Changing a nanobody against a grass SKP1 component POZ domain-containing protein

The target is an SKP1 component POZ domain-containing protein from Poaceae: MAERSDTEADFVVLRCFDGEEFRVPSALARRSEVVTAGVGAGERVVPVPGAVAGRVLAAVIAYWANRDGAAAADAGRYDEEYVAGLSHDMRVDVINAAYHLNERSLLELFA

The starting nanobody, numbered sequentially along its chain: EVQLVESGGGVVQPGGSLRLSCAASGFTLSAYNMYWYRQAAGIERELIAAINIFGDIKYVDSVKGRFTISRDNSENTMYLQMNSLRAEDTGLYYCARGVGGGKFRYGPENMDSWGQGTLVTVSS

Structure prediction before any mutation:
Amino acid sequence: MAERSDTEADFVVLRCFDGEEFRVPSALARRSEVVTAGVGAGERVVPVPGAVAGRVLAAVIAYWANRDGAAAADAGRYDEEYVAGLSHDMRVDVINAAYHLNERSLLELFA
Amino acid sequence: EVQLVESGGGVVQPGGSLRLSCAASGFTLSAYNMYWYRQAAGIERELIAAINIFGDIKYVDSVKGRFTISRDNSENTMYLQMNSLRAEDTGLYYCARGVGGGKFRYGPENMDSWGQGTLVTVSS
Repeated sequence: MAERSDTEADFVVLRCFDGEEFRVPSALARRSEVVTAGVGAGERVVPVPGAVAGRVLAAVIAYWANRDGAAAADAGRYDEEYVAGLSHDMRVDVINAAYHLNERSLLELFA
Repeated sequence: EVQLVESGGGVVQPGGSLRLSCAASGFTLSAYNMYWYRQAAGIERELIAAINIFGDIKYVDSVKGRFTISRDNSENTMYLQMNSLRAEDTGLYYCARGVGGGKFRYGPENMDSWGQGTLVTVSS
């Protein structure tokens, strides 16, 4: 059975400098002001600035997806678990990615 | 809608290889912790391998060195490369989605989506 592709207008592709690409629901990706601007300019593929590796962007997208799905009562718990699961190097990389994506919720999480 | 579709199962002789695929739709696969389970006849589903959002991987001891989990984010697909197959590897292989984080959560009750399974038969 053929399902309609979820690459319709409600998804955006984020492309990292290392060539890795991610199909992301646009509603989740709008947490990034950079992505919002790219989508608003008509881009279906938005390049991620700042030499962000694909594995780092995957961690950012995971925050979006799982945080958006969390009930309000569980949001703080998810935030604590997310931060606790990051190595020191990954934390630095996620902060850098959040800075280049102008993703304020992640920047505030580490402030 | 969230869907997981396994493929790649079949009949193979001991010592052979198979590659299983788990195609995901309706969500970004790398944003979740993803799991392979198998179920032999008369036995509950057992974890085989898992990969978290950071790319950290867990294997159960019985498959270490023989199975390799991987994913292709552009294809939104997870794989299980199965080498040096043994008769005891026979079973129905499922992929499953769990909460994305650094912590693996095990057990079927912690999975929010399952595929239908793909059958692997290892026989001479």

All the structures and binding outcomes described here come from computation, and none has been measured.

Mutant 1. Ala31Tyr, in the binder's CDR1, has a positive predicted effect and becomes the running best. Like alanine, tyrosine rests against target Ile61 and Ala62 and hydrogen-bonds to Asn66 through its backbone, but it also reaches Ala65. The binder shifts, losing its Thr28 contacts while CDR3 gains backbone hydrogen bonds to target Tyr78 and Asn66. Either the ring or the new seating could account for the gain.

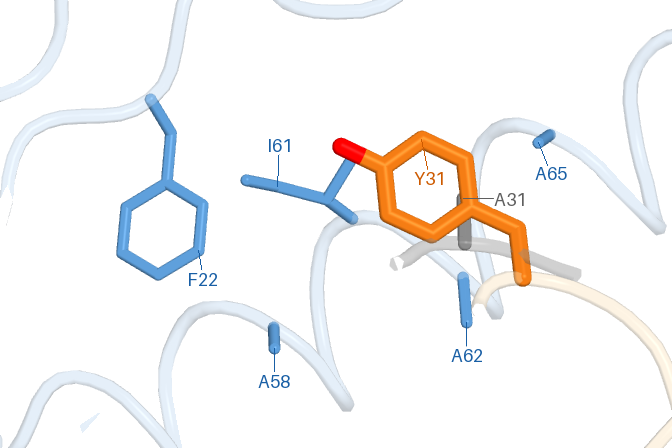
Ala31Tyr, with the old side chain in gray, the new one in orange, and target residues including Ile61, Ala62 and Ala65 in blue. Dashes in these pictures mark polar contacts in a single prediction; the text counts only contacts that most of the models share.

Mutant 2. For Tyr32Ala/Ile53Pro/Val99Ser/Asn110Trp, spanning all three CDRs, the predicted effect is strongly negative. No reliable binding pose emerges. In the running best, these positions contact target Asn66, Ala62, Tyr82, Tyr78 and Arg77. Removing a ring or constraining CDR2 with proline could disturb that fit, but no single substitution can be blamed.

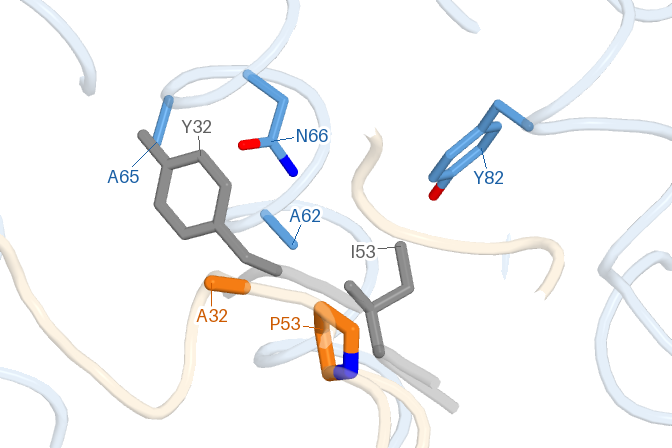
Ile53Pro and Tyr32Ala beside target Ala62, Ala65, Asn66 and Tyr82.

Mutant 3. Ser30Tyr/Val99Arg gives a positive predicted effect, and both substitutions are carried forward. Position 30 in CDR1 has no lasting contact before or after, while arginine in CDR3 keeps valine's backbone hydrogen bond to target Tyr78. Binder Gly101 gains a bond to the backbone of target Tyr82, but the new side chains make no contact that explains the improvement.

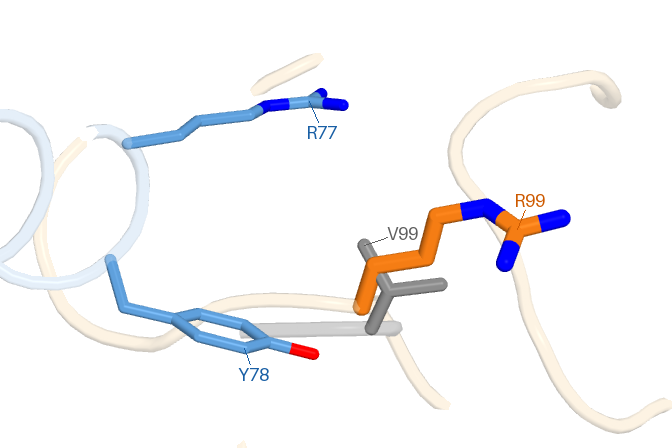
Val99Arg near target Arg77 and Tyr78.

Mutant 4. The predicted effect of Tyr31Glu/Tyr32Gln/Phe54Asp/Gly101Leu is strongly negative. The binder can no longer be placed with confidence. Its Tyr31 normally covers target Ile61, Ala62 and Ala65, and its Phe54, in CDR2, lies against Ala59, Tyr82, Gly85 and Leu86. Burying acidic groups on these largely nonpolar surfaces is probably costly, although the other substitutions may contribute.

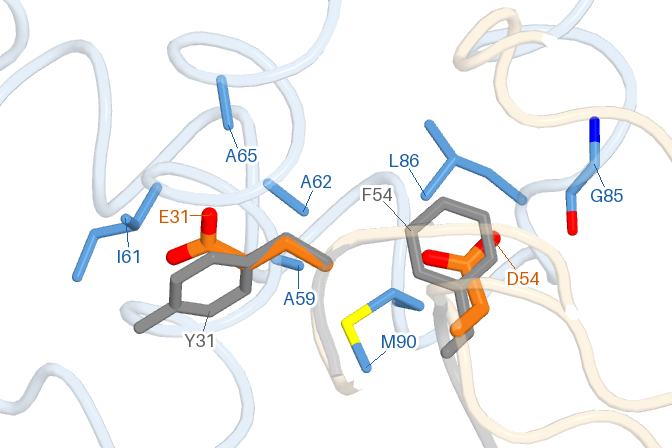
Phe54Asp and Tyr31Glu laid onto the earlier design's pose, with target Ala59, Ile61, Ala62, Leu86 and Met90.

Mutant 5. Tyr31Phe/Phe54Asn/Lys103Arg/Asn110Val has a large negative predicted effect, with no dependable pose. The changes at 31 and 103 are conservative. Suspicion falls more naturally on Asn54, which replaces a nonpolar ring with a small amide, and Val110, whose side chain cannot hydrogen-bond to target Arg77, the partner of Asn110.

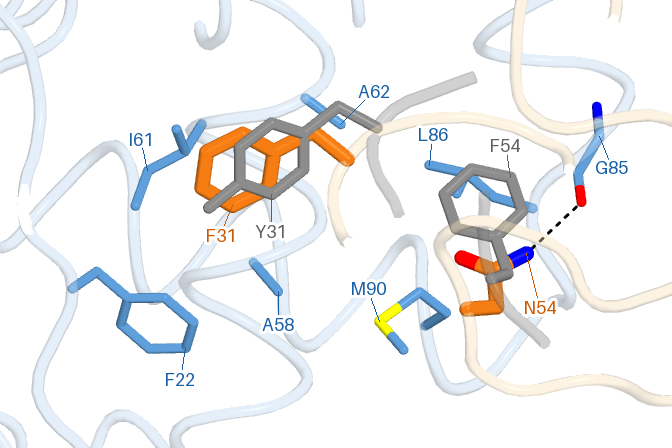
Tyr31Phe and Phe54Asn with target Phe22, Ile61, Ala62, Leu86 and Met90.

Mutant 6. With Thr28Leu/Tyr31Ala/Lys103Arg/Asp112Ala, the predicted effect is positive, giving a new running best with alanine back at 31. Leu28 only grazes target Arg23 and Ile61, Ala31 covers less than tyrosine, Arg103 has less contact with target Glu81 than lysine, and position 112 stays out of contact. However, the binder shifts so that its Tyr30 meets target Phe22 and Ile61 and its Asp56 forms a salt bridge with target Arg55. These gains may outweigh the contacts lost at target Asn66 and Tyr78.

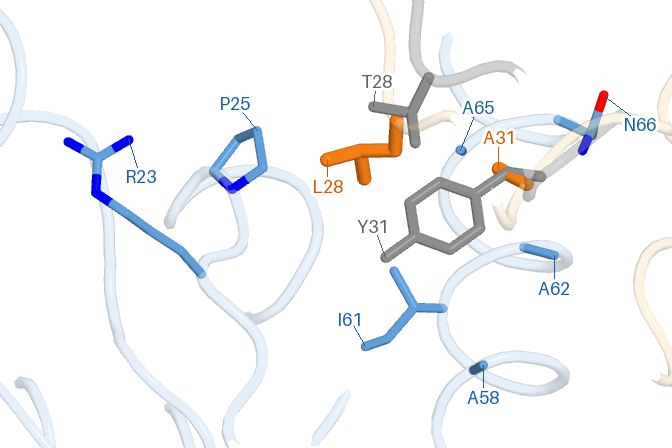
Tyr31Ala and Thr28Leu near target Arg23, Ile61, Ala62 and Asn66.

Mutant 7. Phe54Val alone produces a strongly negative predicted effect. Phenylalanine spans target Ala59, Tyr82, Gly85, Leu86 and Met90, whereas valine retains only Met90 and loses the backbone hydrogen bond to Arg55. Both are hydrophobic, so this patch appears to need the reach and broad face of a ring as well.

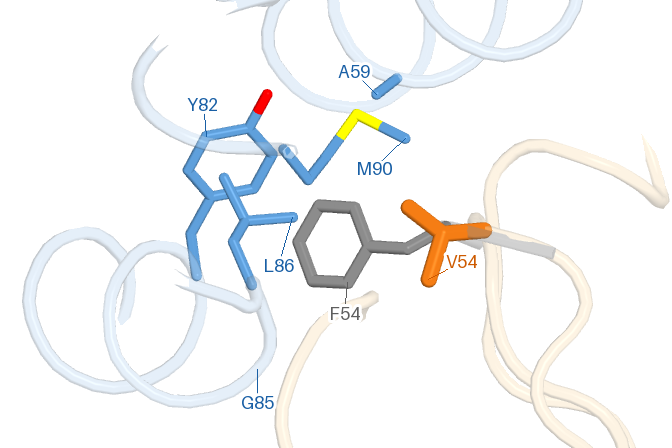
Phe54Val among target Ala59, Tyr82, Gly85, Leu86 and Met90.

Mutant 8. Phe54Thr/Asp56Asn, both in CDR2, is strongly negative in its predicted effect. Threonine keeps the backbone hydrogen bond to target Arg55 but, like the similarly shaped valine, leans only on Met90. Neutral Asn56 gives up the salt bridge to Arg55. Judging by mutant 7, losing the ring could be enough to explain the result.

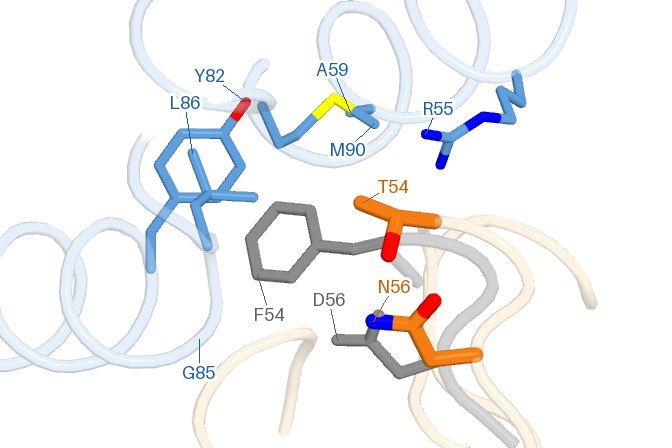
Phe54Thr and Asp56Asn with target Arg55, Tyr82, Leu86 and Met90.

Mutant 9. Leu28Ile/Ile53Arg/Gly100Asp brings a large negative predicted effect. Ile28 remains peripheral. Arg53 preserves isoleucine's contacts with target Ala62 and Tyr82 and adds a hydrogen bond to Asn66, but Asp100 loses glycine's backbone bond to target Tyr78, and binder Phe54 leaves target Met90. An added hydrogen bond apparently does not compensate for a poorer fit around it.

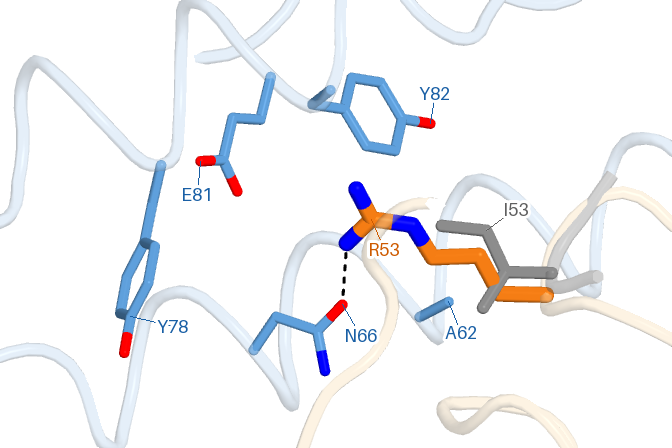
Ile53Arg beside target Ala62, Asn66 and Tyr82.

Mutant 10. For Tyr32Met, in CDR1, the predicted effect is negative. Either side chain merely brushes target Asn66, so direct contacts explain little. Elsewhere, binder Tyr30 leaves target Phe22, and binder Gly100 loses its bond to target Tyr78. The ring at 32 may help position the neighbouring loops.

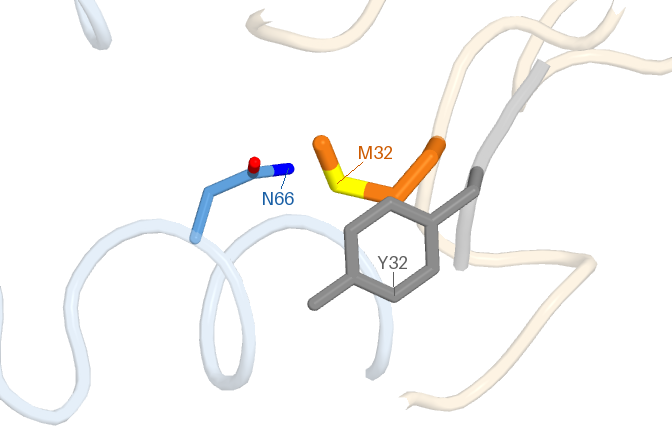
Tyr32Met next to target Asn66.

Mutant 11. Gly55Glu/Arg105Lys has a negative predicted effect. Both positions gain contact: Glu55 in CDR2 lies against target Arg55, and Lys105 in CDR3 forms a salt bridge with target Glu81. Yet target Arg55 loses its bonds to binder Phe54 and Asp56, and target Tyr78 its bond to Gly100. Glycine at 55 may permit a loop shape that glutamate disfavors.

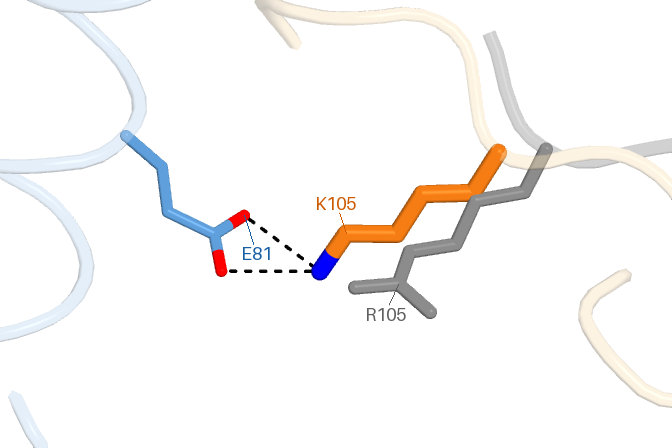
Arg105Lys next to target Glu81.

Mutant 12. The predicted effect of Tyr30Leu/Ile53Met/Phe54Met/Gly55Tyr is strongly negative, and the model finds no convincing pose. The mutant removes both the ring on target Phe22, Ala58 and Ile61 and the ring beside target Leu86 and Met90, while remodelling adjacent CDR2 positions. The replacements are largely hydrophobic, which suggests that shape matters too.

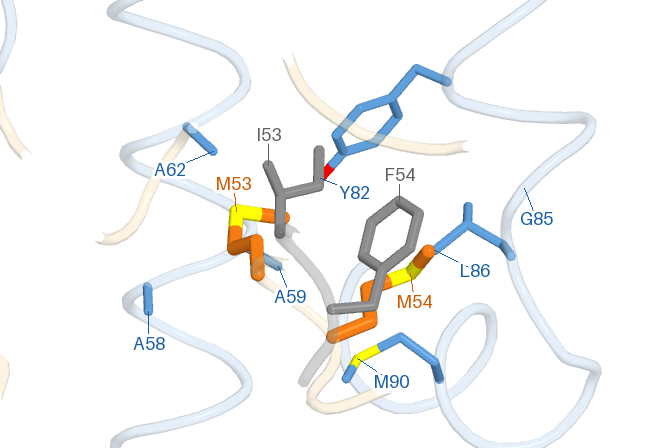
Phe54Met and Ile53Met laid onto the earlier design's pose, with target Ala59, Ala62, Tyr82, Leu86 and Met90.

Mutant 13. Phe54Val/Arg105Leu/Asn110Asp yields a strongly negative predicted effect. Valine's side chain again reaches only target Met90. In CDR3, Leu105 gives up arginine's faint contact with target Glu81, and position 110 has no stable partner either way. Because Phe54Val is so damaging alone, this mutant says little about the other two substitutions.

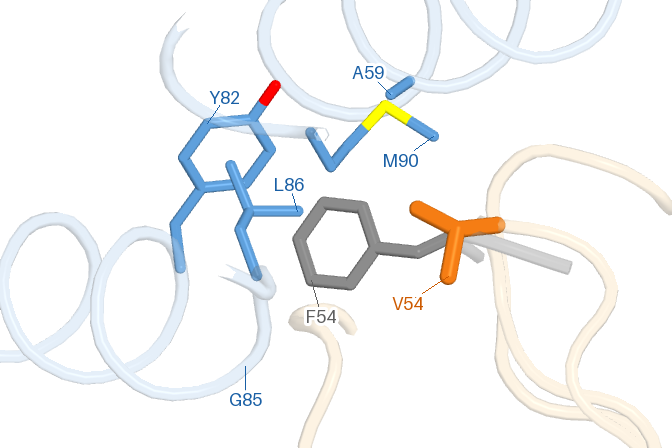
Phe54Val with target Ala59, Tyr82, Gly85, Leu86 and Met90.

Mutant 14. With Gly101Leu, in CDR3, the predicted effect is negative. Where glycine only skims the target, leucine settles against Asn66 and Tyr78, but neighbouring binder Gly100 loses its backbone hydrogen bond to Tyr78. This loop may benefit more from flexibility and a close backbone approach than from extra bulk.

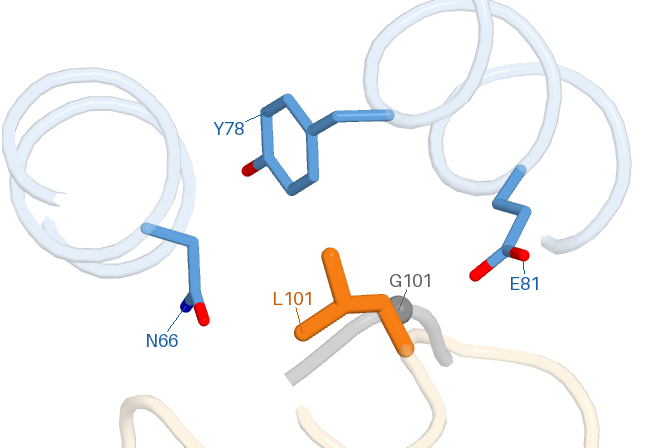
Gly101Leu near target Asn66, Tyr78 and Glu81.

Mutant 15. Gly98Arg/Arg105Leu/Asn110Asp, all in CDR3, has a positive predicted effect and becomes the running best. Arg98 forms a salt bridge with target Glu81 where glycine has no partner, and binder Arg99 now pairs with target Asp74 and lies along Asn66 and Tyr78. Leu105 and Asp110 make no lasting contact, and binder Asp56 loses its salt bridge. Matching the target's acidic residues is a plausible source of the gain, though Gly98Arg is not tested alone.

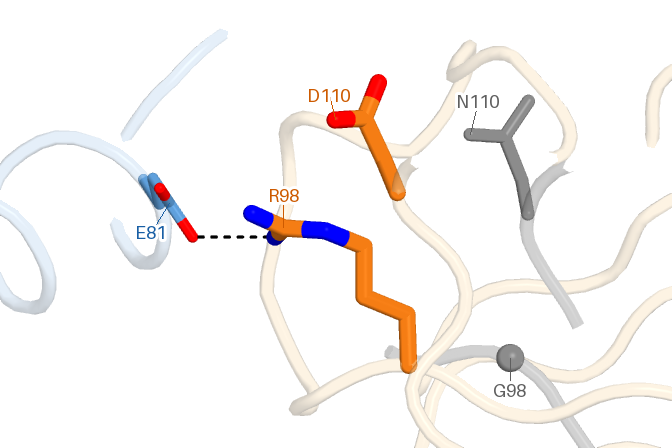
Gly98Arg and Asn110Asp with target Glu81.

Mutant 16. For Tyr30Ile/Arg99Asp/Arg103Met, the predicted effect is strongly negative. Ile30 keeps target Phe22 and Ala58 but misses Ile61. Asp99 loses all of arginine's contacts, including the salt bridges to target Asp74 and Glu81, and Met103 loses the backbone bonds to Glu81 and Ala84. The binder shifts, and its Arg98 salt bridge also breaks. Placing a negative charge near the target's acids probably contributes.

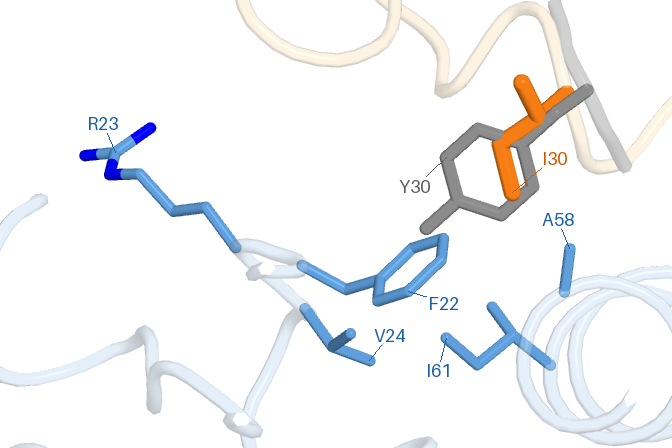
Tyr30Ile beside target Phe22, Ala58 and Ile61.

Mutant 17. Ala31Asn/Gly102Ile carries a large negative predicted effect. Asn31 keeps the backbone bond to target Asn66 but touches Ala65 instead of Ala62. Ile102 trades glycine's backbone bonds with target Glu81 and Tyr82 for packing against Tyr82, Gly85 and Leu86. Binder Tyr30 and Ile53 both lose packing, suggesting that larger residues at these close approaches displace their neighbours.

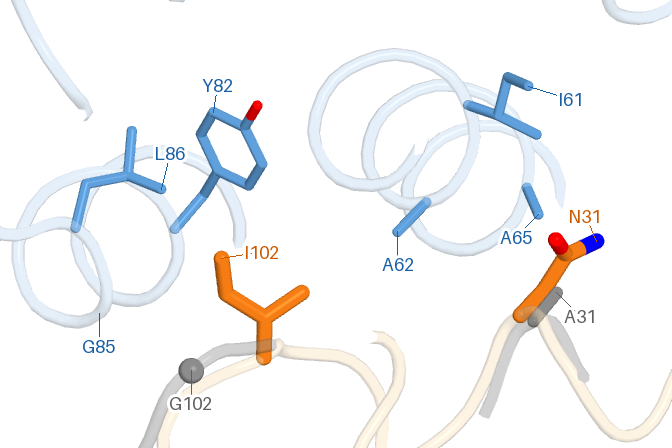
Gly102Ile and Ala31Asn, with the old binder laid onto the new pose, near target Ala62, Ala65, Tyr82 and Leu86.

Mutant 18. The predicted effect of Tyr30Phe/Tyr32Glu/Phe54Tyr/Arg99Asn is negative. Both aromatic swaps preserve their packing, and Tyr54 adds a hydrogen bond to the backbone of target Tyr82. Glu32 falls out of contact, while Asn99 only grazes target Asn66, and the salt bridges from binder positions 98 and 99 disappear. Those losses seem the likelier cause, although the substitutions cannot be separated.

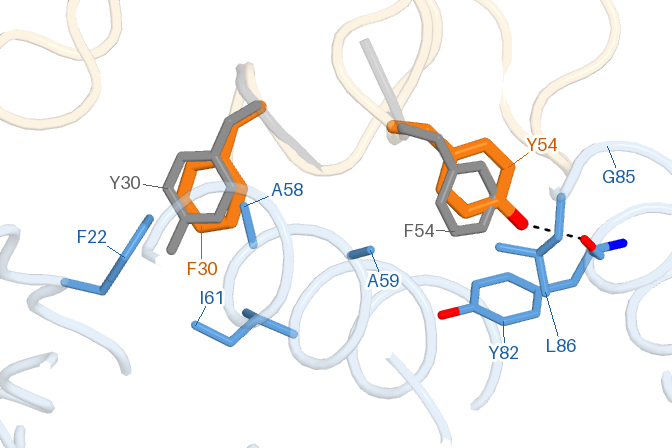
Phe54Tyr and Tyr30Phe with target Phe22, Ile61, Tyr82 and Leu86.

The overall best is mutant 15, whose predicted effect relative to the start is strongly positive. It carries Thr28Leu/Ser30Tyr/Gly98Arg/Val99Arg/Lys103Arg/Arg105Leu/Asn110Asp/Asp112Ala, and its interface is modelled with confidence.

Its sequence: EVQLVESGGGVVQPGGSLRLSCAASGFLLYAYNMYWYRQAAGIERELIAAINIFGDIKYVDSVKGRFTISRDNSENTMYLQMNSLRAEDTGLYYCARRRGGGRFLYGPEDMASWGQGTLVTVSS

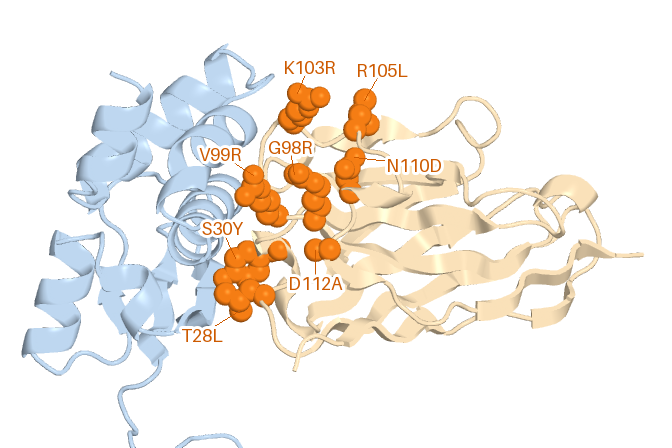
The whole final complex, with the target in pale blue, the binder in pale orange and the side chains that differ from the start as orange spheres.

Against this target, the predictions favor nonpolar packing from CDR1 and CDR2. The clearest preference is a large aromatic residue at binder position 54, with phenylalanine covering target Ala59, Tyr82, Leu86 and Met90. Evidence from combined substitutions also favors a ring at 30 against target Phe22, Ala58 and Ile61, and isoleucine at 53 against target Ala62 and Tyr82. Position 31 bonds to target Asn66 through its backbone and accepts alanine or tyrosine, depending on the pose.

In CDR3, the predictions favor arginines at 98 and 99 facing target Glu81 and Asp74, followed by glycines at 100 to 102. Together with Arg103, this glycine stretch supplies backbone hydrogen bonds to target Asn66, Tyr78, Glu81, Tyr82 and Ala84. The predictions disfavor small or nonaromatic residues at 54, replacing Tyr32, removing the positive charge of Arg99, and adding side chains to the glycine stretch, even when doing so creates new contacts.